Researcher: The target is a flavodoxin-like domain-containing protein from Bacillota.

Target sequence: MIEVIYKSKKNNKKIAKAIADELQVDAKNIKQVQDVKADILFLGCPILGGNIPEQVTRFVAQLDANKVKKVILFSANGFGTDQFTNVKAQLKEKGIIYGPVFSCKGSAFIFKNFGHPDKKDIQAAKKFAKEVLKWR

Starting minibinder: MSFYEKLKEDLKEFVKEIGGVKDQEEDVEEEVDFYEDLKHKYTKEETLEKMKKGMKESMPGEYFDKIDKLFEKLFKRLN

Here is the predicted structure of the unmutated complex.
């Protein structure tokens, strides 16, 4: 069972929908999800100045290792890099396995990374989703 | 209206005044929502400082006077 969950109005929603479309599931906004059961949970959010949204860290704190077997993190953010050190530590402490991270640039501050995520980012996210399923 | 709701409205109006598009309005809205989510970490003053800095780092210098005037108004409203 695959779940795709995101926190975003725009950038990470686009990436979440690309992953969900490739895997033939629905992308769900984090505020509409209360209890998660999945073999693989894709979880995505923006990152601001190295900060993970507190809503996301609280969501991860509520995850149950008996219900969620693996978490795959993704982010469209200003640097387009993996900044999930603290979330990975949370998952490890809970005994939940995490896998490779997908990162790309997302637009911010009016002109920063304008137009991102773009079509190449969308295709990369879809390819990433397929690769994650191959490595099960 | 809360501080964060007023900030969103002011920034969206600024985007319109400089000829920006809806995607850019949505970006500023999400950025304010993110700072509201982080309100236990950053004060309102720190939030304005970080937003002003981010905008000046990402926008052409021709906008700097307009950015300064916007944030002068926003900082005054804190007091």
């Amino acid at each position: 069972m695959i779940e795709v969950i995101y926190k975003s109005k725009k950038n990470n929603k686009k990436i979440a929908k690309a992953i969900a479309d490739e895997l033939q599931v629905d992308a769900k906004n984090i505020k509409q999800v209360q209890d998660v059961k999945a073999d693989i949970l894709f979880l995505g959010c923006p990152i601001l100045g190295g900060n993970i949204p507190e809503q996301v860290t609280r969501f991860v704190a509520q995850l149950d290792a008996n219900k969620v077997k693996k978490v795959i993190l993704f982010s469209a953010n200003g640097f387009g890099t993996d900044q999930f050190t603290n979330v990975k530590a949370q998952l490890k402490e809970k005994g939940i396995i995490y896998g490779p991270v997908f990162s790309c640039k997302g637009s911010a501050f009016i002109f920063k990374n304008f137009g991102h995520p773009d079509k190449k980012d969308i295709q990369a996210a879809k390819k990433f989703a397929k690769e994650v399923l191959k490595w099960r | 209206m809360s501080f964060y709701e007023k900030l969103k409205e002011d920034l969206k109006e600024f985007v319109k005044e400089i000829g920006g598009v809806k995607d850019q309005e949505e970006d500023v809205e999400e950025e304010v929502d993110f700072y509201e989510d982080l309100k236990h970490k950053y004060t309102k003053e720190e939030t304005l400082e970080k937003m002003k800095k981010g905008m000046k780092e990402s926008m052409p210098g021709e906008y700097f006077d307009k950015i300064d005037k916007l944030f002068e108004k926003l900082f005054k409203r804190l007091n």

Modeller: All structures and binding changes here are computed rather than measured, reflecting how a structure prediction rates each variant's interface.

Researcher: The first round pairs p.Asp27Thr in the binder's second helix with p.Met55Arg in its third. What happens?

Modeller: The variant is predicted to bind much more weakly. Binder Thr27 keeps the aspartate's hydrogen bond to target Ser107 but loses its salt bridge to target Lys10. Binder Arg55 puts a charge near target Phe109, where methionine grazed a hydrophobic surface. Either could be costly, and this round cannot separate them. The starting design remains the parent sequence.

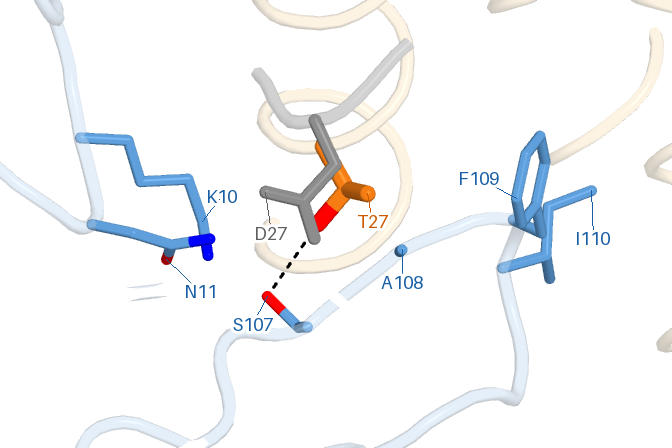
Binder p.Asp27Thr, with the old side chain gray, the new one orange, and target residues including Lys10, Ser107 and Ala108 blue. Here and below, any dashes link polar atoms that lie close in one sampled model; the discussion ignores those that don't recur across predictions.

Researcher: What about p.Gln24Tyr, in the binder's second helix?

Modeller: The modelled interface deteriorates sharply. Binder Gln24 hydrogen-bonds to the backbone of target Ile110 and rests against that residue and target Phe114. The variant cannot be placed reliably, so I can only infer that a bulky ring fails to replace the amide's bond.

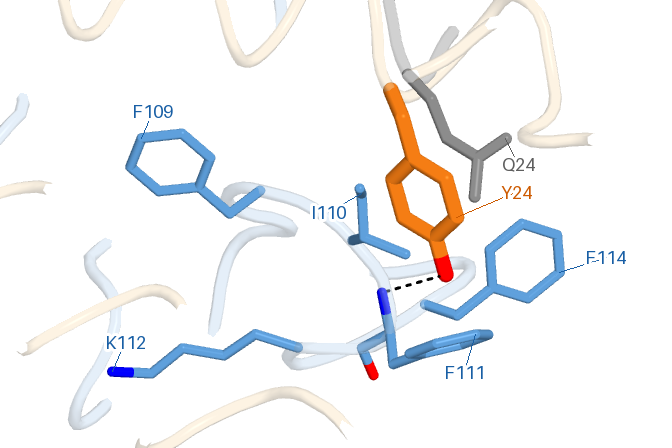
Binder p.Gln24Tyr beside target Ile110, Phe111 and Phe114.

Researcher: And p.Gln24Ser together with p.Tyr35Ile, further along that helix?

Modeller: Predicted binding is again far weaker, with no dependable bound arrangement. Serine may be too short to reach the target's Ile110 backbone. However, binder Tyr35, which lies against target Leu48, changes too, so neither mutation takes the blame alone.

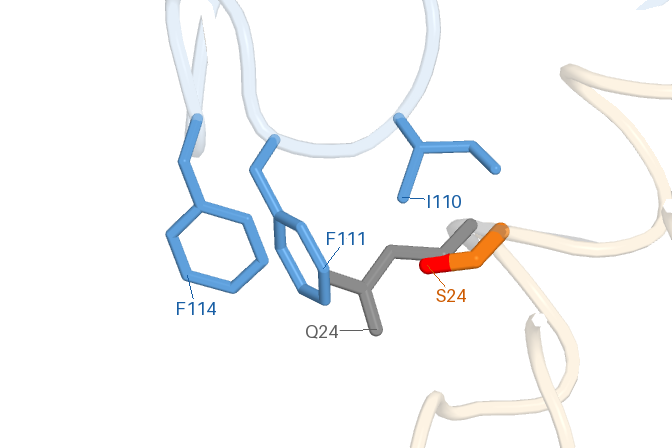
Binder p.Gln24Ser with target Ile110, Phe111 and Phe114.

Researcher: How does p.Glu26Tyr fare, also in the second helix?

Modeller: It is predicted to bind much more weakly. Binder Glu26 only brushes target Lys10, and the variant's placement is uncertain, so the contacts don't explain so large a drop. Losing negative charge near a lysine-rich target loop is one possibility.

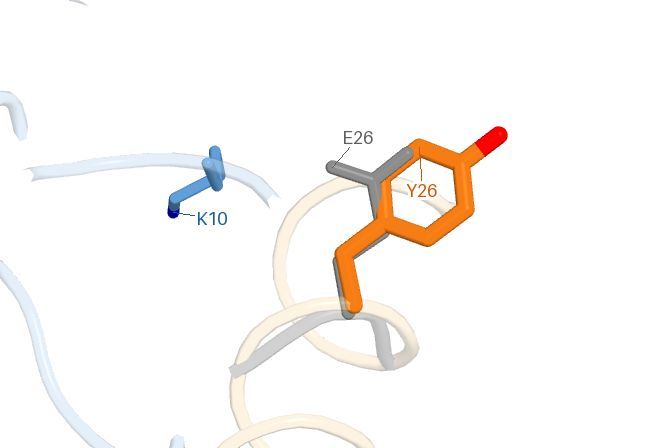
Binder p.Glu26Tyr near target Lys10.

Researcher: What does p.Ile18Val do in the binder's first helix?

Modeller: The modelled interface deteriorates. Binder Ile18 sits against target Ile110, which valine, one carbon smaller, hardly reaches. Binder Val21 also loses target Phe114, and binder Glu30 loses its bond to the backbone of target Lys9. Thinner hydrophobic cover plausibly contributes.

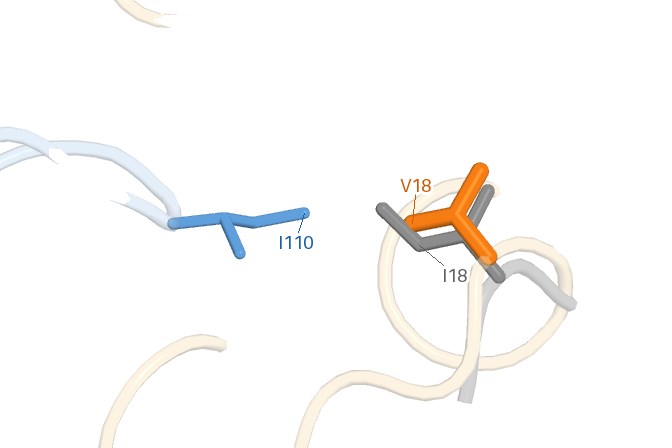
Binder p.Ile18Val next to target Ile110.

Researcher: Back at binder position 27, what comes of p.Asp27Tyr?

Modeller: Much weaker binding is predicted, and no trustworthy complex emerges. Tyrosine cannot make the aspartate's salt bridge to target Lys10, and its ring is probably too large for the space beside target Ser107.

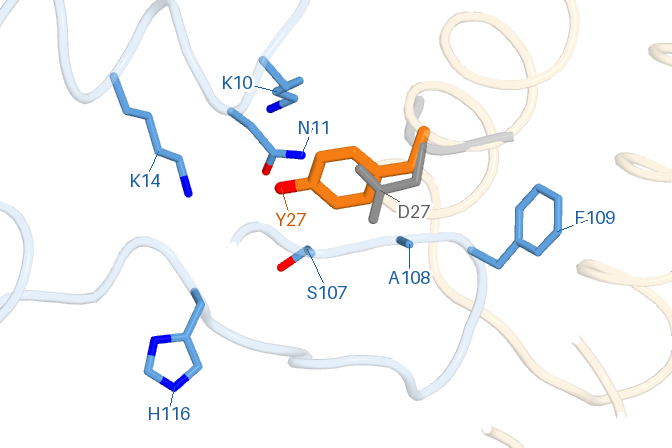
Binder p.Asp27Tyr among target Lys10, Asn11, Ser107 and Ala108.

Researcher: And p.Asp37Asn, late in the binder's second helix?

Modeller: The modelled interface deteriorates severely, leaving the binder's position unresolved. Binder Asp37 nestles against target Pro53 and hydrogen-bonds to the backbone of target Glu54 and Gln55, at the start of a helix. Backbone NH groups exposed there generally favor a negative partner. Asparagine is nearly the same size, which suggests the charge matters.

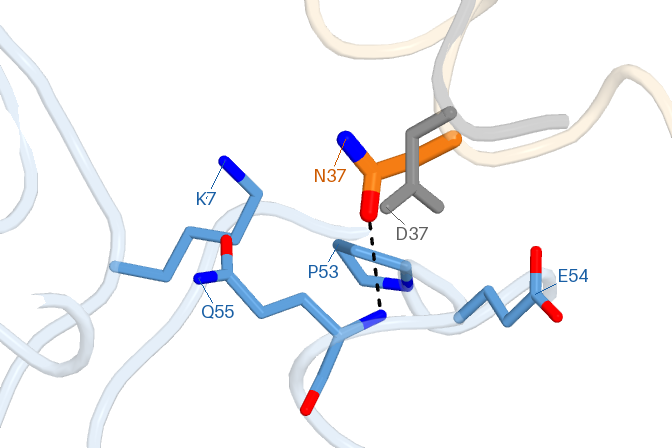
Binder p.Asp37Asn with target Lys7, Pro53, Glu54 and Gln55.

Researcher: What follows from p.Phe34Tyr in the same helix?

Modeller: This variant is predicted to bind far more weakly. Binder Phe34 fits among target Pro46, Ile47, Leu48, Ile52 and Pro53. There is no reliable structure with tyrosine, but this nonpolar pocket probably lacks room or a partner for the added hydroxyl.

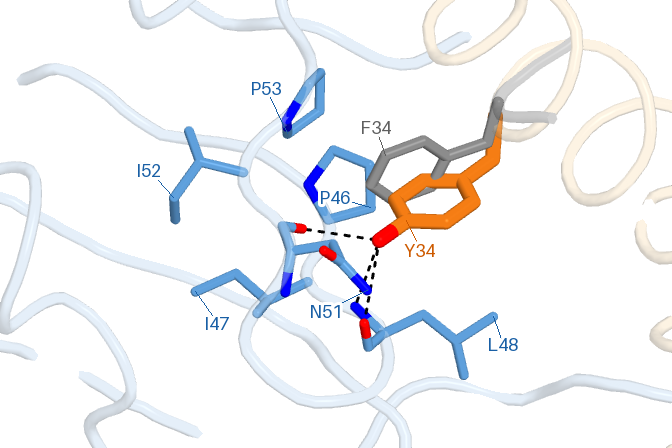
Binder p.Phe34Tyr amid target Pro46, Ile47, Leu48, Ile52 and Pro53.

Researcher: And next door, p.Tyr35Leu?

Modeller: Predicted binding is about the same. Leucine contacts target Leu48 as tyrosine does, and binder Met51 gains contact with target Phe109. An aromatic ring seems dispensable here. The parent sequence keeps tyrosine.

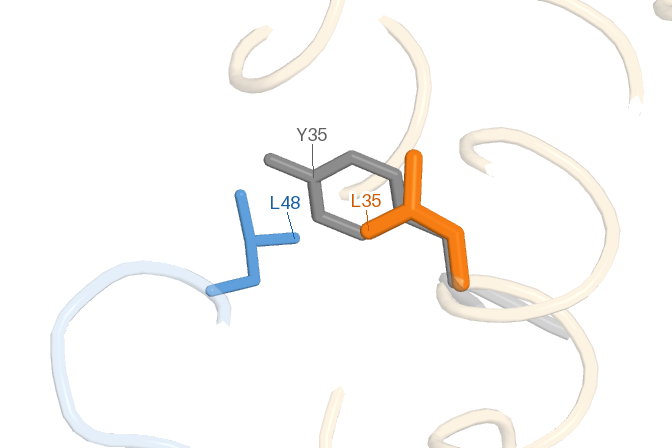
Binder p.Tyr35Leu beside target Leu48.

Researcher: What if p.Glu30Asp comes with p.Tyr35Val, both in the second helix?

Modeller: The modelled interface deteriorates greatly, with no clear docking. Binder Glu30 hydrogen-bonds to target Ser8 and the backbone of target Lys9, which the shorter aspartate may not reach. Valine favors helices less than leucine does and may cover target Leu48 poorly. Their effects can't be separated.

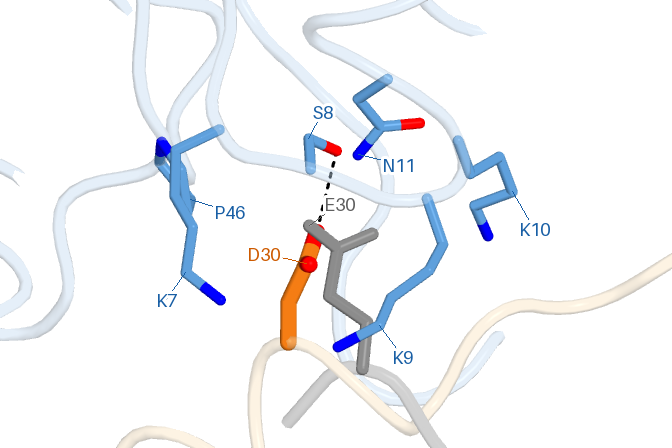
Binder p.Glu30Asp with target Ser8, Lys9, Lys10 and Asn11.

Researcher: How about p.Ser58Val in the binder's third helix?

Modeller: It is predicted to bind more weakly. Binder Ser58 hydrogen-bonds to the backbone of target Phe109 and touches target Lys112. Valine touches both but has no hydroxyl for that bond. The links from binder Val21 to target Phe114 and binder Glu30 to target Lys9 also disappear, so the cost may be spread out.

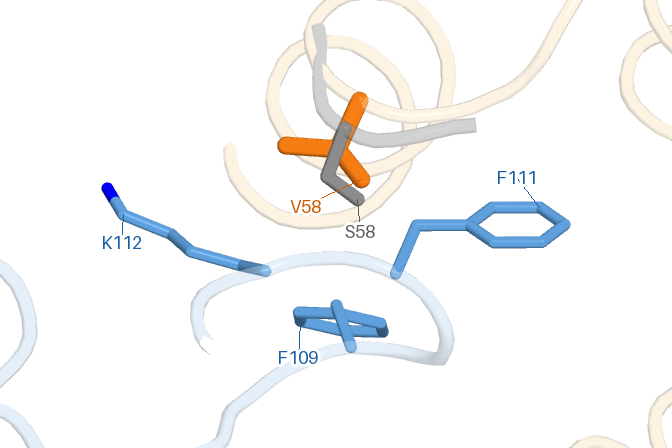
Binder p.Ser58Val near target Phe109, Phe111 and Lys112.

Researcher: What happens with p.Glu31Asp, midway along the second helix?

Modeller: It is predicted to bind much more tightly and becomes the parent sequence. Both acids contact target Ala108 and Phe109 and hydrogen-bond to the latter's backbone, so the local contacts don't explain the gain. Elsewhere, binder Asp37 gains a salt bridge to target Lys7, and binder Phe34 and Tyr42 settle against target Asn51, while some packing against target Leu48, Ile52 and Ile110 is lost. Perhaps the shorter side chain lets the helix seat differently.

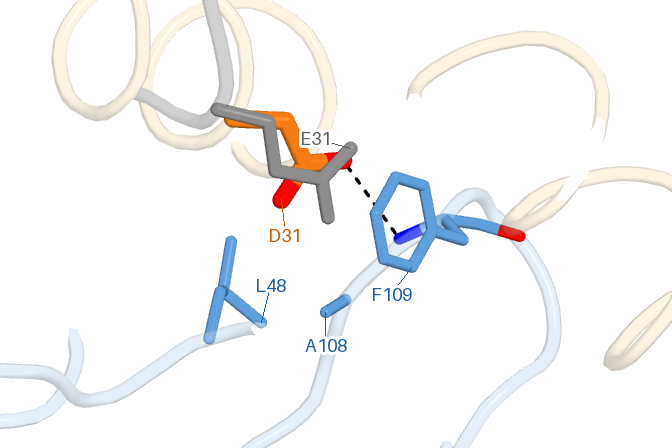
Binder p.Glu31Asp with target Leu48, Ala108 and Phe109.

Researcher: On that parent sequence, what about p.Asp27Thr with p.Met59Ala, in the loop after the third helix?

Modeller: The modelled interface improves, and both mutations join the parent sequence. Binder Thr27 replaces the salt bridge to target Lys10 with a hydrogen bond and keeps the bond to target Ser107. Binder Ala59 gives up target Ile110 but still touches target Phe111, which binder Phe14 and Ile18 now reach, possibly because alanine leaves room. Binder Glu29 gains a salt bridge to target Lys9, while binder Ser58 loses its backbone bond to target Phe109.

Neither mutation is isolated. Still, threonine also appears in the first round's much weaker prediction, so that result probably reflects binder Arg55 or the different background.

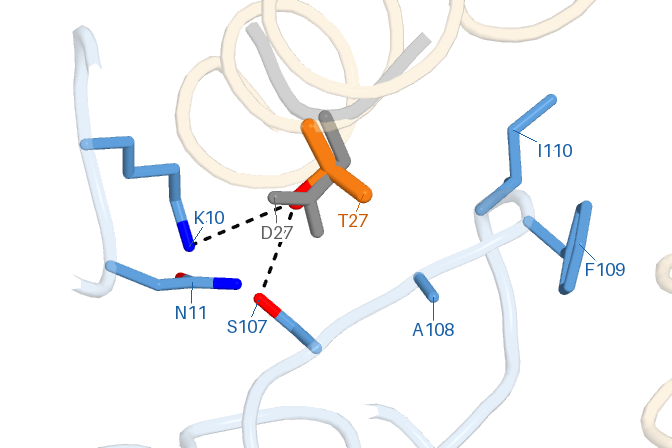
Binder p.Asp27Thr beside target Lys10, Ser107 and Ala108.

Researcher: What does p.Asp31Val do alongside p.Gly54Val, in the second and third helices respectively?

Modeller: Predicted binding is far weaker, and the complex is poorly defined. Valine's side chain cannot reproduce the hydrogen bond from binder Asp31 to the backbone of target Phe109. Binder Gly54 only skims that same residue, and added bulk might crowd it. Either or both could be responsible.

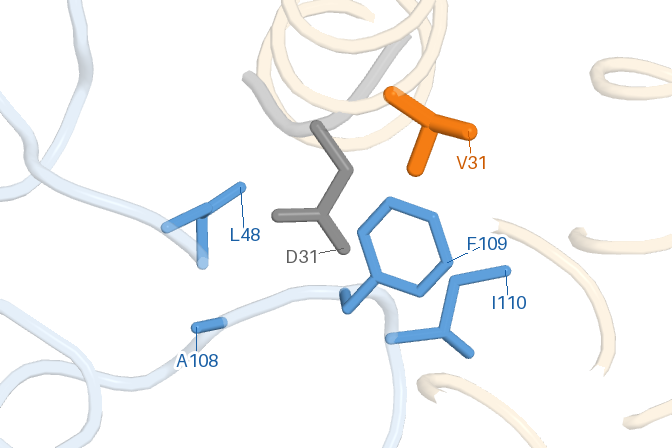
Binder p.Asp31Val among target Leu48, Ala108, Phe109 and Ile110.

Researcher: And p.Ala59Ile in the binder's loop?

Modeller: The modelled interface deteriorates, so alanine stays. Isoleucine still meets target Phe111, but binder Phe14 no longer does. Binder Glu29 loses target Lys9 and binder Tyr35 loses target Leu48, although binder Asp31 regains packing with target Phe109. This fits the idea that a small residue lets its neighbors close around the target loop.

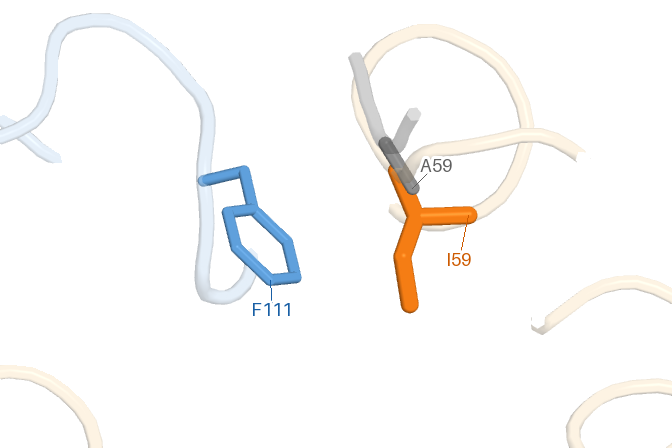
Binder p.Ala59Ile next to target Phe111.

Researcher: In the binder's fourth helix, how does p.Tyr63Leu compare?

Modeller: Predicted binding is essentially unchanged. Leucine takes over the contact with target Phe111, and binder Phe14 loses target Ile110 and Phe111 without evident cost. A nonaromatic hydrophobic residue apparently suffices, though the parent sequence stays as it is.

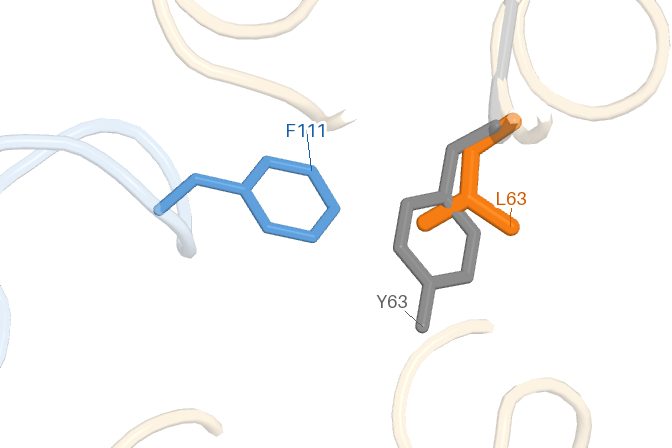
Binder p.Tyr63Leu beside target Phe111.

Researcher: And p.Tyr35Phe in the second helix?

Modeller: The modelled interface holds about steady, and the mutation is not carried forward. Either ring lies against target Leu48 and Phe109, suggesting the hydroxyl adds little. Around target Asn51, binder Lys41 gains packing while binder Leu38 and Tyr42 lose it.

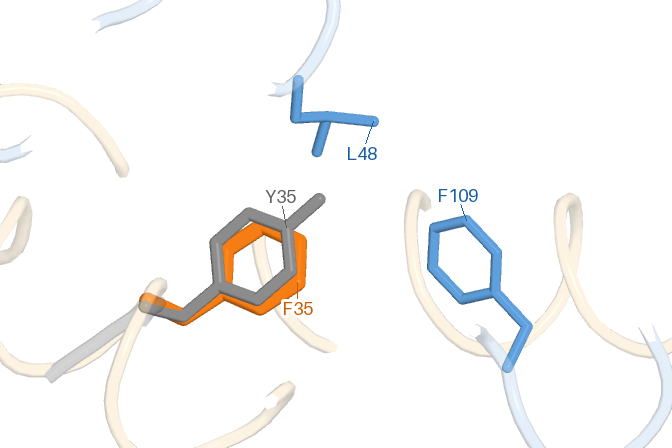
Binder p.Tyr35Phe with target Leu48 and Phe109.

Researcher: Which design is best overall?

Modeller: The one carrying p.Asp27Thr, p.Glu31Asp and p.Met59Ala. It is predicted to bind much more tightly than the starting design, with a confidently modelled interface.

Its sequence: MSFYEKLKEDLKEFVKEIGGVKDQEETVEEDVDFYEDLKHKYTKEETLEKMKKGMKESAPGEYFDKIDKLFEKLFKRLN

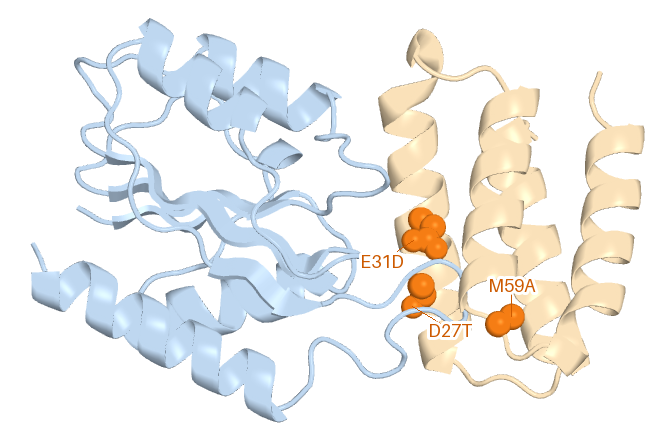
The whole final complex, with the target pale blue, the binder pale orange, and the changed binder side chains Thr27, Asp31 and Ala59 as orange spheres.

Researcher: So what does this target want from a binder?

Modeller: The predictions favor an acidic second helix that hydrogen-bonds to exposed target backbone. Binder Gln24 serves target Ile110, binder Glu30 the target's Lys9 to Asn11 loop, binder Asp31 target Phe109, and binder Asp37 target Glu54 and Gln55. Length and charge both appear important: aspartate is strongly preferred over glutamate at binder position 31 and over asparagine at 37. Position 27 seems to suit a small polar side chain.

They also favor binder Phe34 in the pocket between target Pro46 and Pro53, and hydrophobic cover for target Phe109 to Phe111, including binder Ile18 and a small residue at binder position 59. Binder positions 35 and 63 are more forgiving, each accepting leucine.

The predictions argue against tyrosine at binder positions 24, 26, 27 and 34, valine at 18 and 58, and isoleucine at 59. Mutations seen only in unfavorable pairs remain suspect, but their individual effects are unknown.